Side-chain changes in a minibinder against a nitroreductase domain-containing protein

The target is a nitroreductase domain-containing protein from Lactobacillaceae.

Target sequence: MEDPILARHAVRSFQSTKPSSADIDQLIAAFQAAPCGMGQNEITQGVVVESDEFLQKVEMATNNAAYGAPLIFVIATKDGSEFGDRNASVAAENVLIEATRLGLGSVYVMSGAISLSEHPDLVQQLGIDDGYSPKVIVPIGKATEAYTPTDRSHRYKLIRR

Starting binder sequence: SKIKLSKKDKKKMLKYHKKAMKAFKKGDFVELYRQIARVMYILGMALIKDEEKYKQTIELGDKIKAPGDGGEGDLEELKKLLEKLKEWIENN

This is the structural model for those sequences.
Amino acid sequence: MEDPILARHAVRSFQSTKPSSADIDQLIAAFQAAPCGMGQNEITQGVVVESDEFLQKVEMATNNAAYGAPLIFVIATKDGSEFGDRNASVAAENVLIEATRLGLGSVYVMSGAISLSEHPDLVQQLGIDDGYSPKVIVPIGKATEAYTPTDRSHRYKLIRR
Amino acid sequence: SKIKLSKKDKKKMLKYHKKAMKAFKKGDFVELYRQIARVMYILGMALIKDEEKYKQTIELGDKIKAPGDGGEGDLEELKKLLEKLKEWIENN
Repeated sequence: MEDPILARHAVRSFQSTKPSSADIDQLIAAFQAAPCGMGQNEITQGVVVESDEFLQKVEMATNNAAYGAPLIFVIATKDGSEFGDRNASVAAENVLIEATRLGLGSVYVMSGAISLSEHPDLVQQLGIDDGYSPKVIVPIGKATEAYTPTDRSHRYKLIRR
Repeated sequence: SKIKLSKKDKKKMLKYHKKAMKAFKKGDFVELYRQIARVMYILGMALIKDEEKYKQTIELGDKIKAPGDGGEGDLEELKKLLEKLKEWIENN
């Protein structure tokens, strides 16, 4: 198996096949393993959206923000928290890497989380507590297209001392 | 062709679009995408029963969202897409 950190890439076109229950358990474990700032575990909440009903509700409310994926991982953090964005981002990366390890495609979606936040009734129906807001959504599923690799080995300025 | 956007919806969407362009010029991309989310929701709800136009809104929206979703960003291309969205609203 190729290294999932290096293999991970944005997938925006998904097969309708739902991830297995075992795959979902692994994705949840990856989410739960993420570090959090100052040990403030309560500032981060996750929702796995897997039912057709809620998948459709999210896509209709957000104008297809999850690209029609058969699974959406929603990561919300407490409004006004100093570490919310950091916590959501590291948790999302764990989920992205685990999806890749499982042979699933995924994508980090900020714009869709913003769109979802414009619908407080739906956010509440998803089970996210008052005073929390979606920060990232992660659409997940088997990709429909083969990946054409991009050379990312020199993407950032990197200094060694 | 089939469903036309109402005058009321166009006025509301163009107000949000103006706020989006103001946010874009400031480099406030969270606010940009908040305003775009408001535009796209009105579009989606108005056009959901017009399969052709709804698909067009999805395709344009996906291109506008990609830089904010960890995609490769070209701010000049994003600006052109935002102007195209305005024209699309005005013409439909």

All structures and binding effects described here are inferred by computation, not observed in experiments.

In the first trial, the Lys15Arg variant is predicted to keep the affinity of the starting design, which remains the baseline, the best design so far. Neither side chain, on the binder's first helix, makes steady contact with the target. Elsewhere, binder Arg34 gives up its packing and salt bridge with target Glu118 and leans on target Ile114, apparently at no net cost.

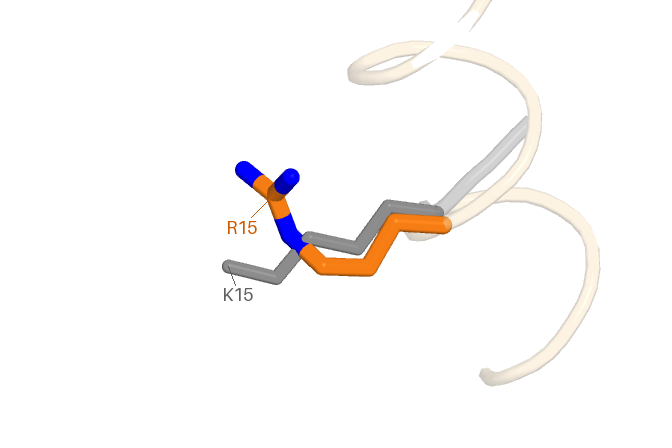
Lys15Arg, with no target residue near enough to draw; close-ups show the old side chain in gray, the new in orange and target residues in blue. These views use one predicted model apiece and draw its polar contacts as dashes; a bond that most other predictions lack is treated as absent in the text.

The Tyr41Leu variant's affinity is estimated to be far lower than the baseline's. Tyr41, on the binder's second helix, packs against target Ala61 and His119. Leucine is hydrophobic too, but shorter and without a flat ring, so it may be unable to span these residues. The variant has no reliable bound model in which to check this, and tyrosine stays.

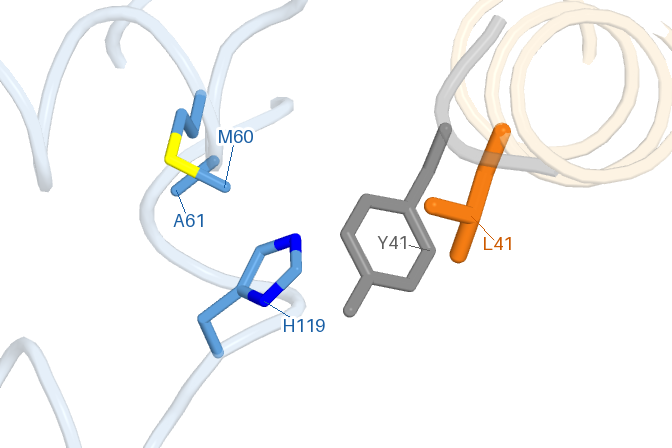
Tyr41Leu with target Met60, Ala61 and His119.

Relative to the baseline, Asp62Gly is predicted to make the design a poorer binder. Asp62, on the binder's third helix, rests against Tyr67 in a target loop. Glycine leaves no side chain to meet that tyrosine and tends to loosen helices. Either effect could contribute, though the variant's placement on the target is too uncertain to say. The mutation is dropped.

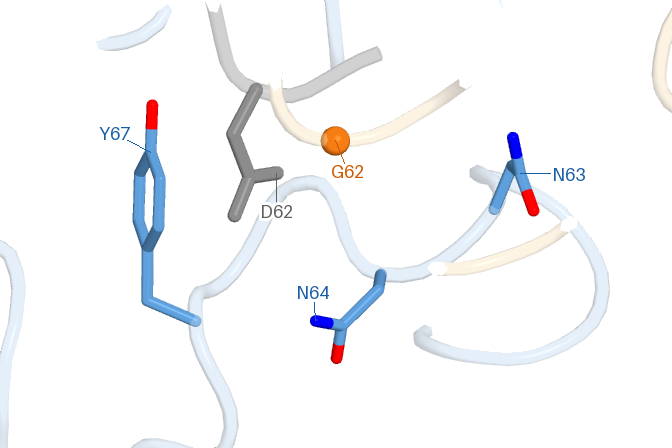
Asp62Gly with target Asn63, Asn64 and Tyr67.

The Arg34Ser variant is expected to lose much of its affinity. From the binder's second helix, Arg34 lies against target Glu118 and pairs with its negative charge. Serine has neither the reach nor the charge to do this, a plausible reason why no convincing complex emerges. The baseline is unchanged.

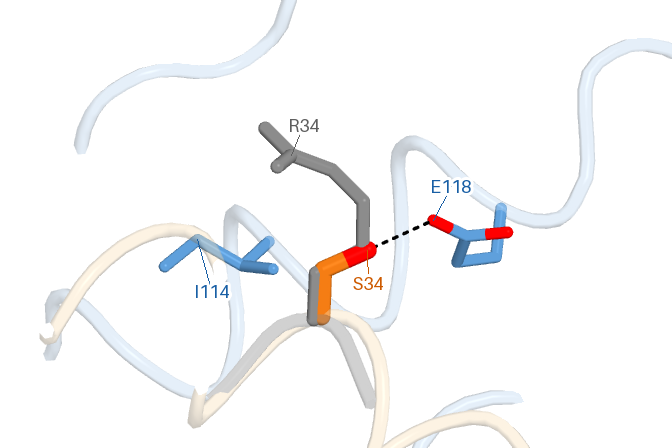
Arg34Ser with target Ile114 and Glu118.

For Ala37Ile, the estimated affinity falls far below the baseline's. Ala37, about a turn further along the same binder helix, sets its methyl group against Ser115 in a target helix. So close an approach probably leaves no room for a bulky, branched side chain, although the variant gives no trustworthy structure to confirm a clash. Alanine is retained.

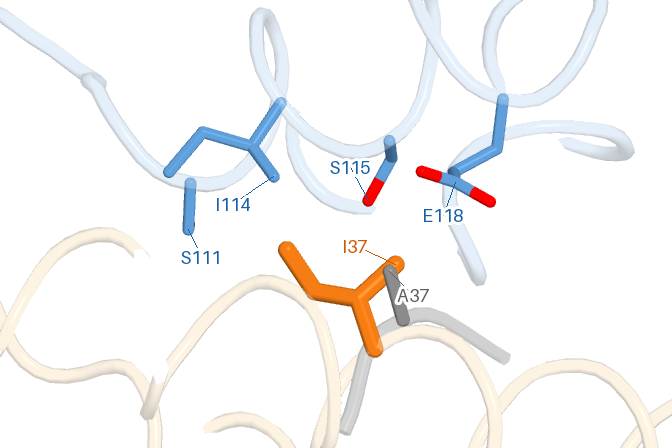
Ala37Ile with target Ser111, Ile114, Ser115 and Glu118.

Compared with the baseline, Arg34Met yields a weaker binder in the prediction, though the loss is smaller than with serine. Methionine packs against target Ile114 and Glu118 but cannot form arginine's salt bridge, and the binder shifts. Its Tyr33 leaves target Met110 and Ser111, its Ala37 trades target Ser115 for Thr62, and its Val30 and Tyr41 pick up target Met110 and Met60, respectively. A long, flexible side chain seems to replace arginine only in part, and the mutation is not kept.

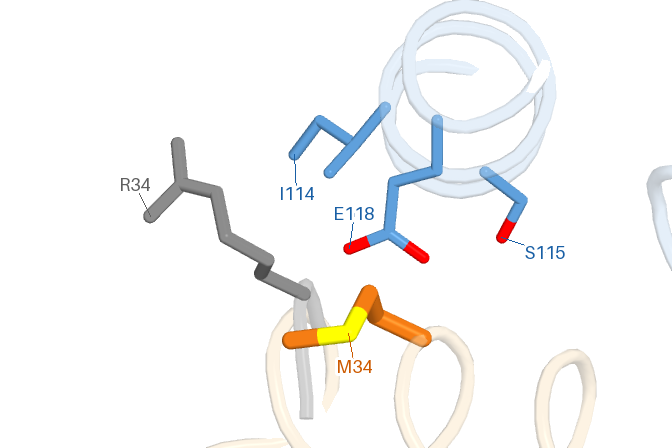
Arg34Met with target Ile114, Ser115 and Glu118.

The Lys65Ser variant gains affinity in the calculation. Lys65, on the binder's third helix, hydrogen-bonds to the backbone of target Asn63 and packs against target Ser111, whereas serine only grazes Ser111. Nearby, binder Asp69 now packs against Ser111 and loses its hydrogen bond to target Tyr67. The contacts alone do not explain the gain; perhaps a small residue relieves crowding and lets its neighbor settle. This variant becomes the baseline.

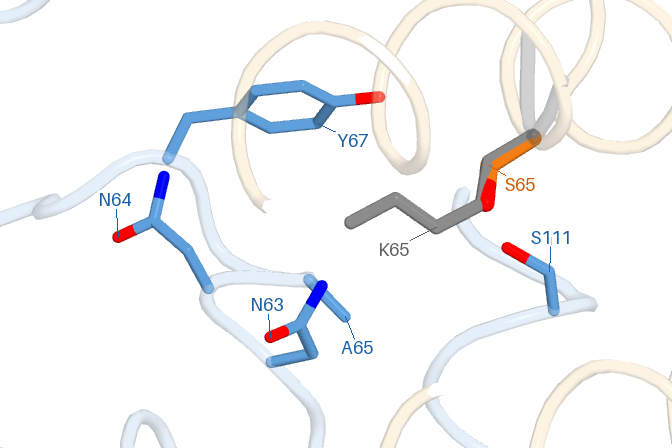
Lys65Ser with target Asn63, Asn64, Ala65, Tyr67 and Ser111.

The Arg34Tyr variant's affinity is estimated to be far below that of the new baseline. Here the binder's Arg34 packs against target Ile114 and Glu118, while the tyrosine variant finds no dependable binding arrangement. With the serine and methionine results, this suggests that the site needs length and flexibility together, ideally with a positive tip. A rigid ring appears to be a poor substitute, and arginine stays.

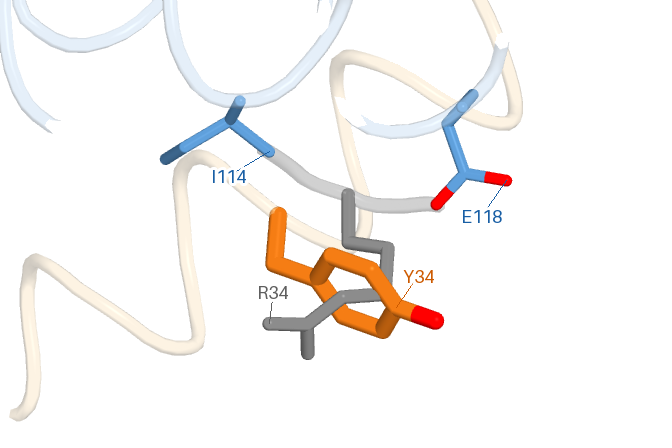
Arg34Tyr with target Ile114 and Glu118.

Relative to the baseline, Glu72Asp gives a binder of about equal predicted affinity. Glu72, in a binder loop, has no lasting contact with the target, but the shorter aspartate forms a salt bridge with target Arg12. An ion pair on a mobile loop may do little more than repay the cost of shedding water and holding still. The mutation is not carried forward.

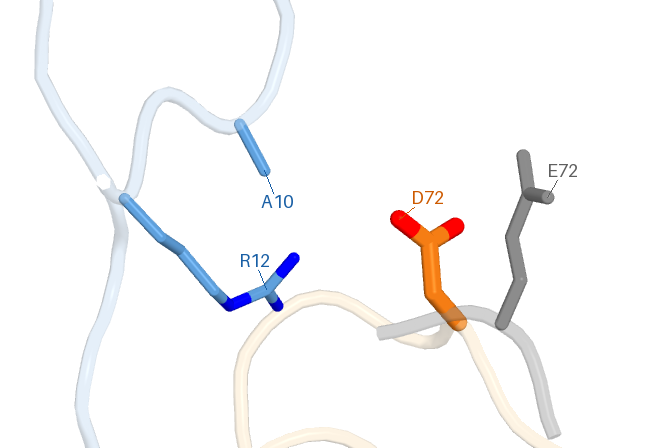
Glu72Asp with target Ala10 and Arg12.

The Thr57His variant is computed to hold roughly the same affinity. Thr57, on the binder's third helix, only brushes target Asn63; histidine reaches far enough to pack against it and form a hydrogen bond. Meanwhile, binder Asp69 regains its bond to target Tyr67 and loses its packing on Ser111. These changes may offset one another, or the new bond may simply replace one to water. Threonine remains.

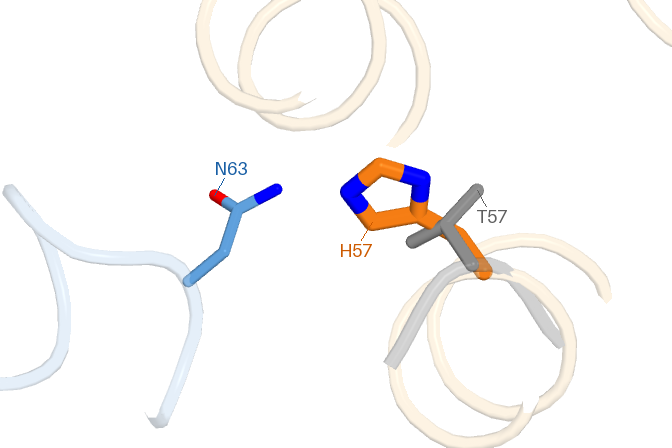
Thr57His with target Asn63.

With Ile48Leu, the estimated affinity stays close to the baseline's. Both side chains, on the binder's second helix, pack against target Met60. Methionine is flexible and can plausibly accommodate either branching pattern in a hydrophobic partner of this size. The baseline keeps isoleucine.

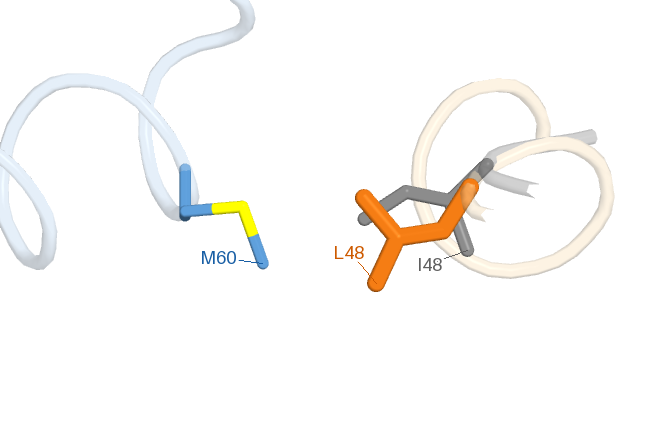
Ile48Leu with target Met60.

Relative to the baseline, Asp62Asn is predicted to make the design a better binder. Asparagine packs against target Tyr67 just as aspartate does, so no new contact accounts for the gain. The two have nearly the same shape, but a neutral amide is easier than a carboxylate to withdraw from water and place beside an aromatic ring. Given the loss with glycine, the position seems to want a side chain, preferably an uncharged one. Asn62 joins Ser65 in the baseline.

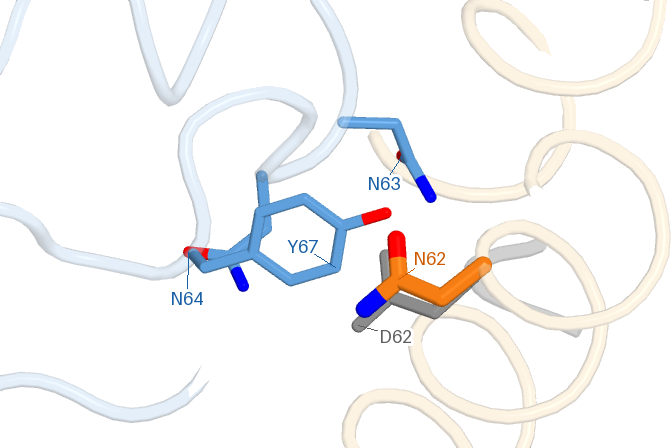
Asp62Asn with target Asn63, Asn64 and Tyr67.

The Asp69Thr variant loses affinity in the model. Asp69, on the binder's third helix, packs against target Val109 and Ser111, and hydrogen-bonds to the backbone of Met110 and Ser111 and to the Ser111 side chain. Threonine keeps the Val109 contact but bonds to target Arg12 instead. The binder's Ser65 also loses a hydrogen bond it has by now formed with Ser111. New contacts, from binder Ile58 to target Asn63 and from the binder's Gly68 backbone to that of target Met110, do not make up the difference. A carboxylate is probably hard to replace here, where a target helix begins and its backbone NH groups need acceptors. Aspartate is retained.

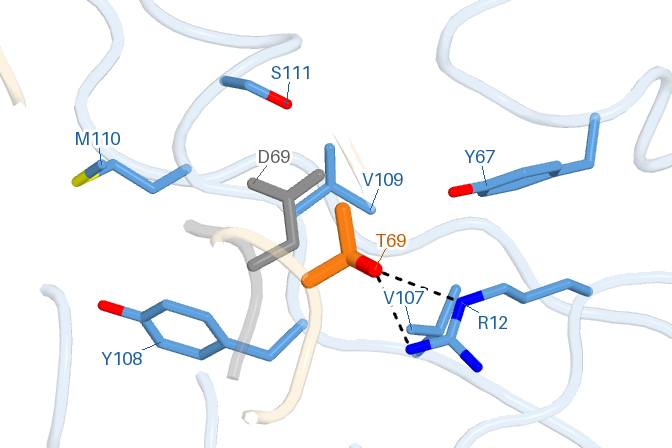
Asp69Thr with target Arg12, Tyr67, Val107, Tyr108, Val109, Met110 and Ser111.

The Ala66Ile variant's affinity is estimated to exceed the baseline's. Ala66, on the binder's third helix, scarcely reaches target Arg12, whereas isoleucine packs against it. Arginine has a long hydrocarbon stem that can partner a nonpolar side chain, and the added contact appears to outweigh the loss of packing between binder Asp69 and target Ser111. Unlike position 37, this alanine site seems to have room to fill. The mutation enters the baseline.

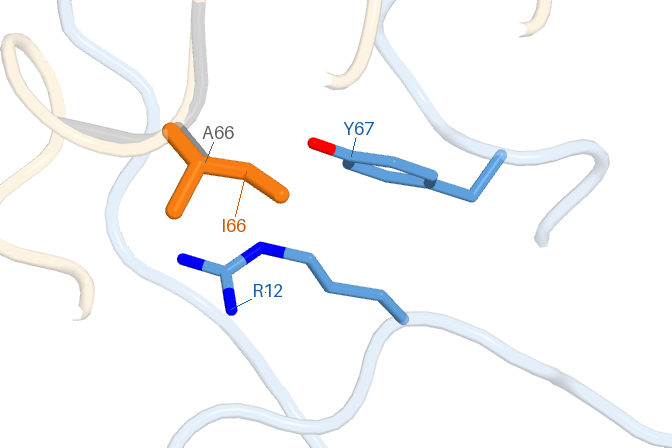
Ala66Ile with target Arg12 and Tyr67.

Against this baseline, Glu51Lys gives an equivalent binder by prediction. Neither residue, on the binder's third helix, engages the target steadily, which is presumably why even a reversal of charge matters little. Glutamate stays.

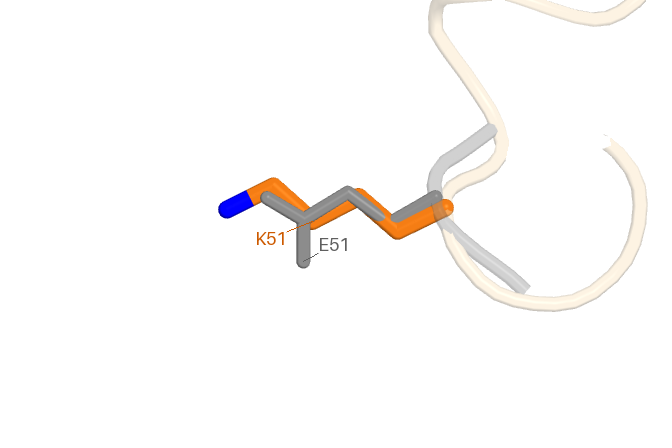
Glu51Lys, with no target residue close enough to be drawn.

The Val39Ile variant is also expected to keep its affinity. Position 39 lies between interface residues on the binder's second helix, but neither valine nor isoleucine has a steady contact with the target. The extra carbon seems to add nothing to recognition, and the mutation is not adopted.

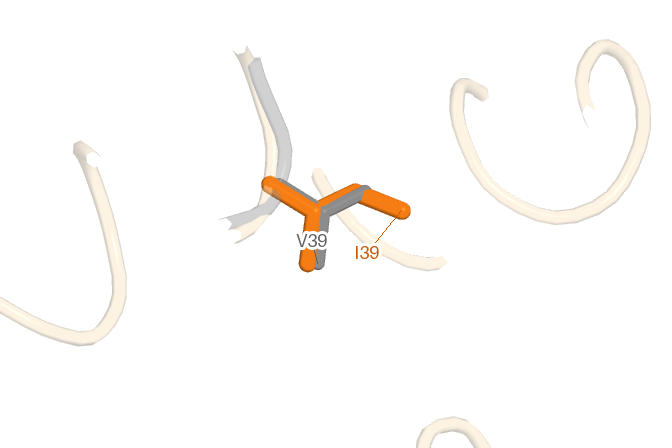
Val39Ile, with no target residue within drawing distance.

The best design overall is Asp62Asn/Lys65Ser/Ala66Ile, with all its mutations on the third helix. Its interface is modelled with confidence, and its predicted binding is far better than that of the starting design.

Final binder sequence: SKIKLSKKDKKKMLKYHKKAMKAFKKGDFVELYRQIARVMYILGMALIKDEEKYKQTIELGNKISIPGDGGEGDLEELKKLLEKLKEWIENN

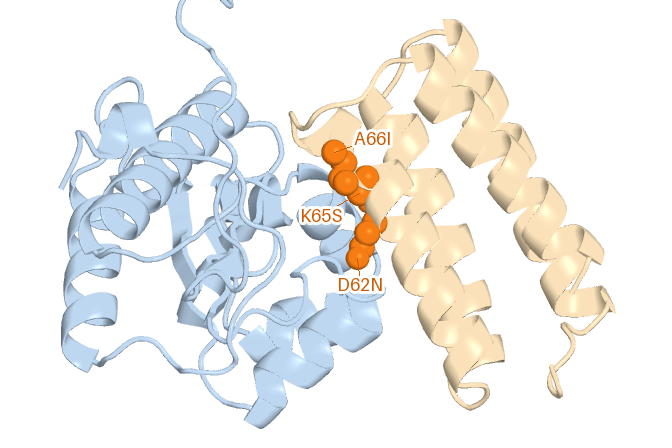
The whole final complex, with the target in pale blue, the binder in pale orange and the side chains that differ from the start as orange spheres.

The predictions favor a binder that meets this target with two helices. On the second helix, they favor tyrosine at 41 against target Ala61 and His119, a small residue at 37 against target Ser115, and either isoleucine or leucine at 48 against target Met60. Arginine is preferred at 34, near target Ile114 and Glu118, although it shows no steady contact in the final model. Other binder residues complete this face but were never varied: Tyr33 on target Ser111, Arg38 in a salt bridge with target Glu118, Met40 on target Asn63 and Met45 on target Met60.

On the third helix, beyond the untested Ile58 on target Asn63 and Asn64, the predictions favor a neutral amide at 62 against target Tyr67, a small polar residue at 65 beside target Ser111, and a sizable hydrophobic side chain at 66 against target Arg12. Position 69 is best served by aspartate, accepting hydrogen bonds from target Met110 and Ser111.

The predictions argue against bulk at binder position 37, leucine in place of the ring at 41, glycine at 62, threonine at 69, and short, rigid or uncharged replacements at 34. They show little reward for extra polar contacts at 57 and 72, or for the changes tried at 15, 39 and 51, which make no steady contact with the target.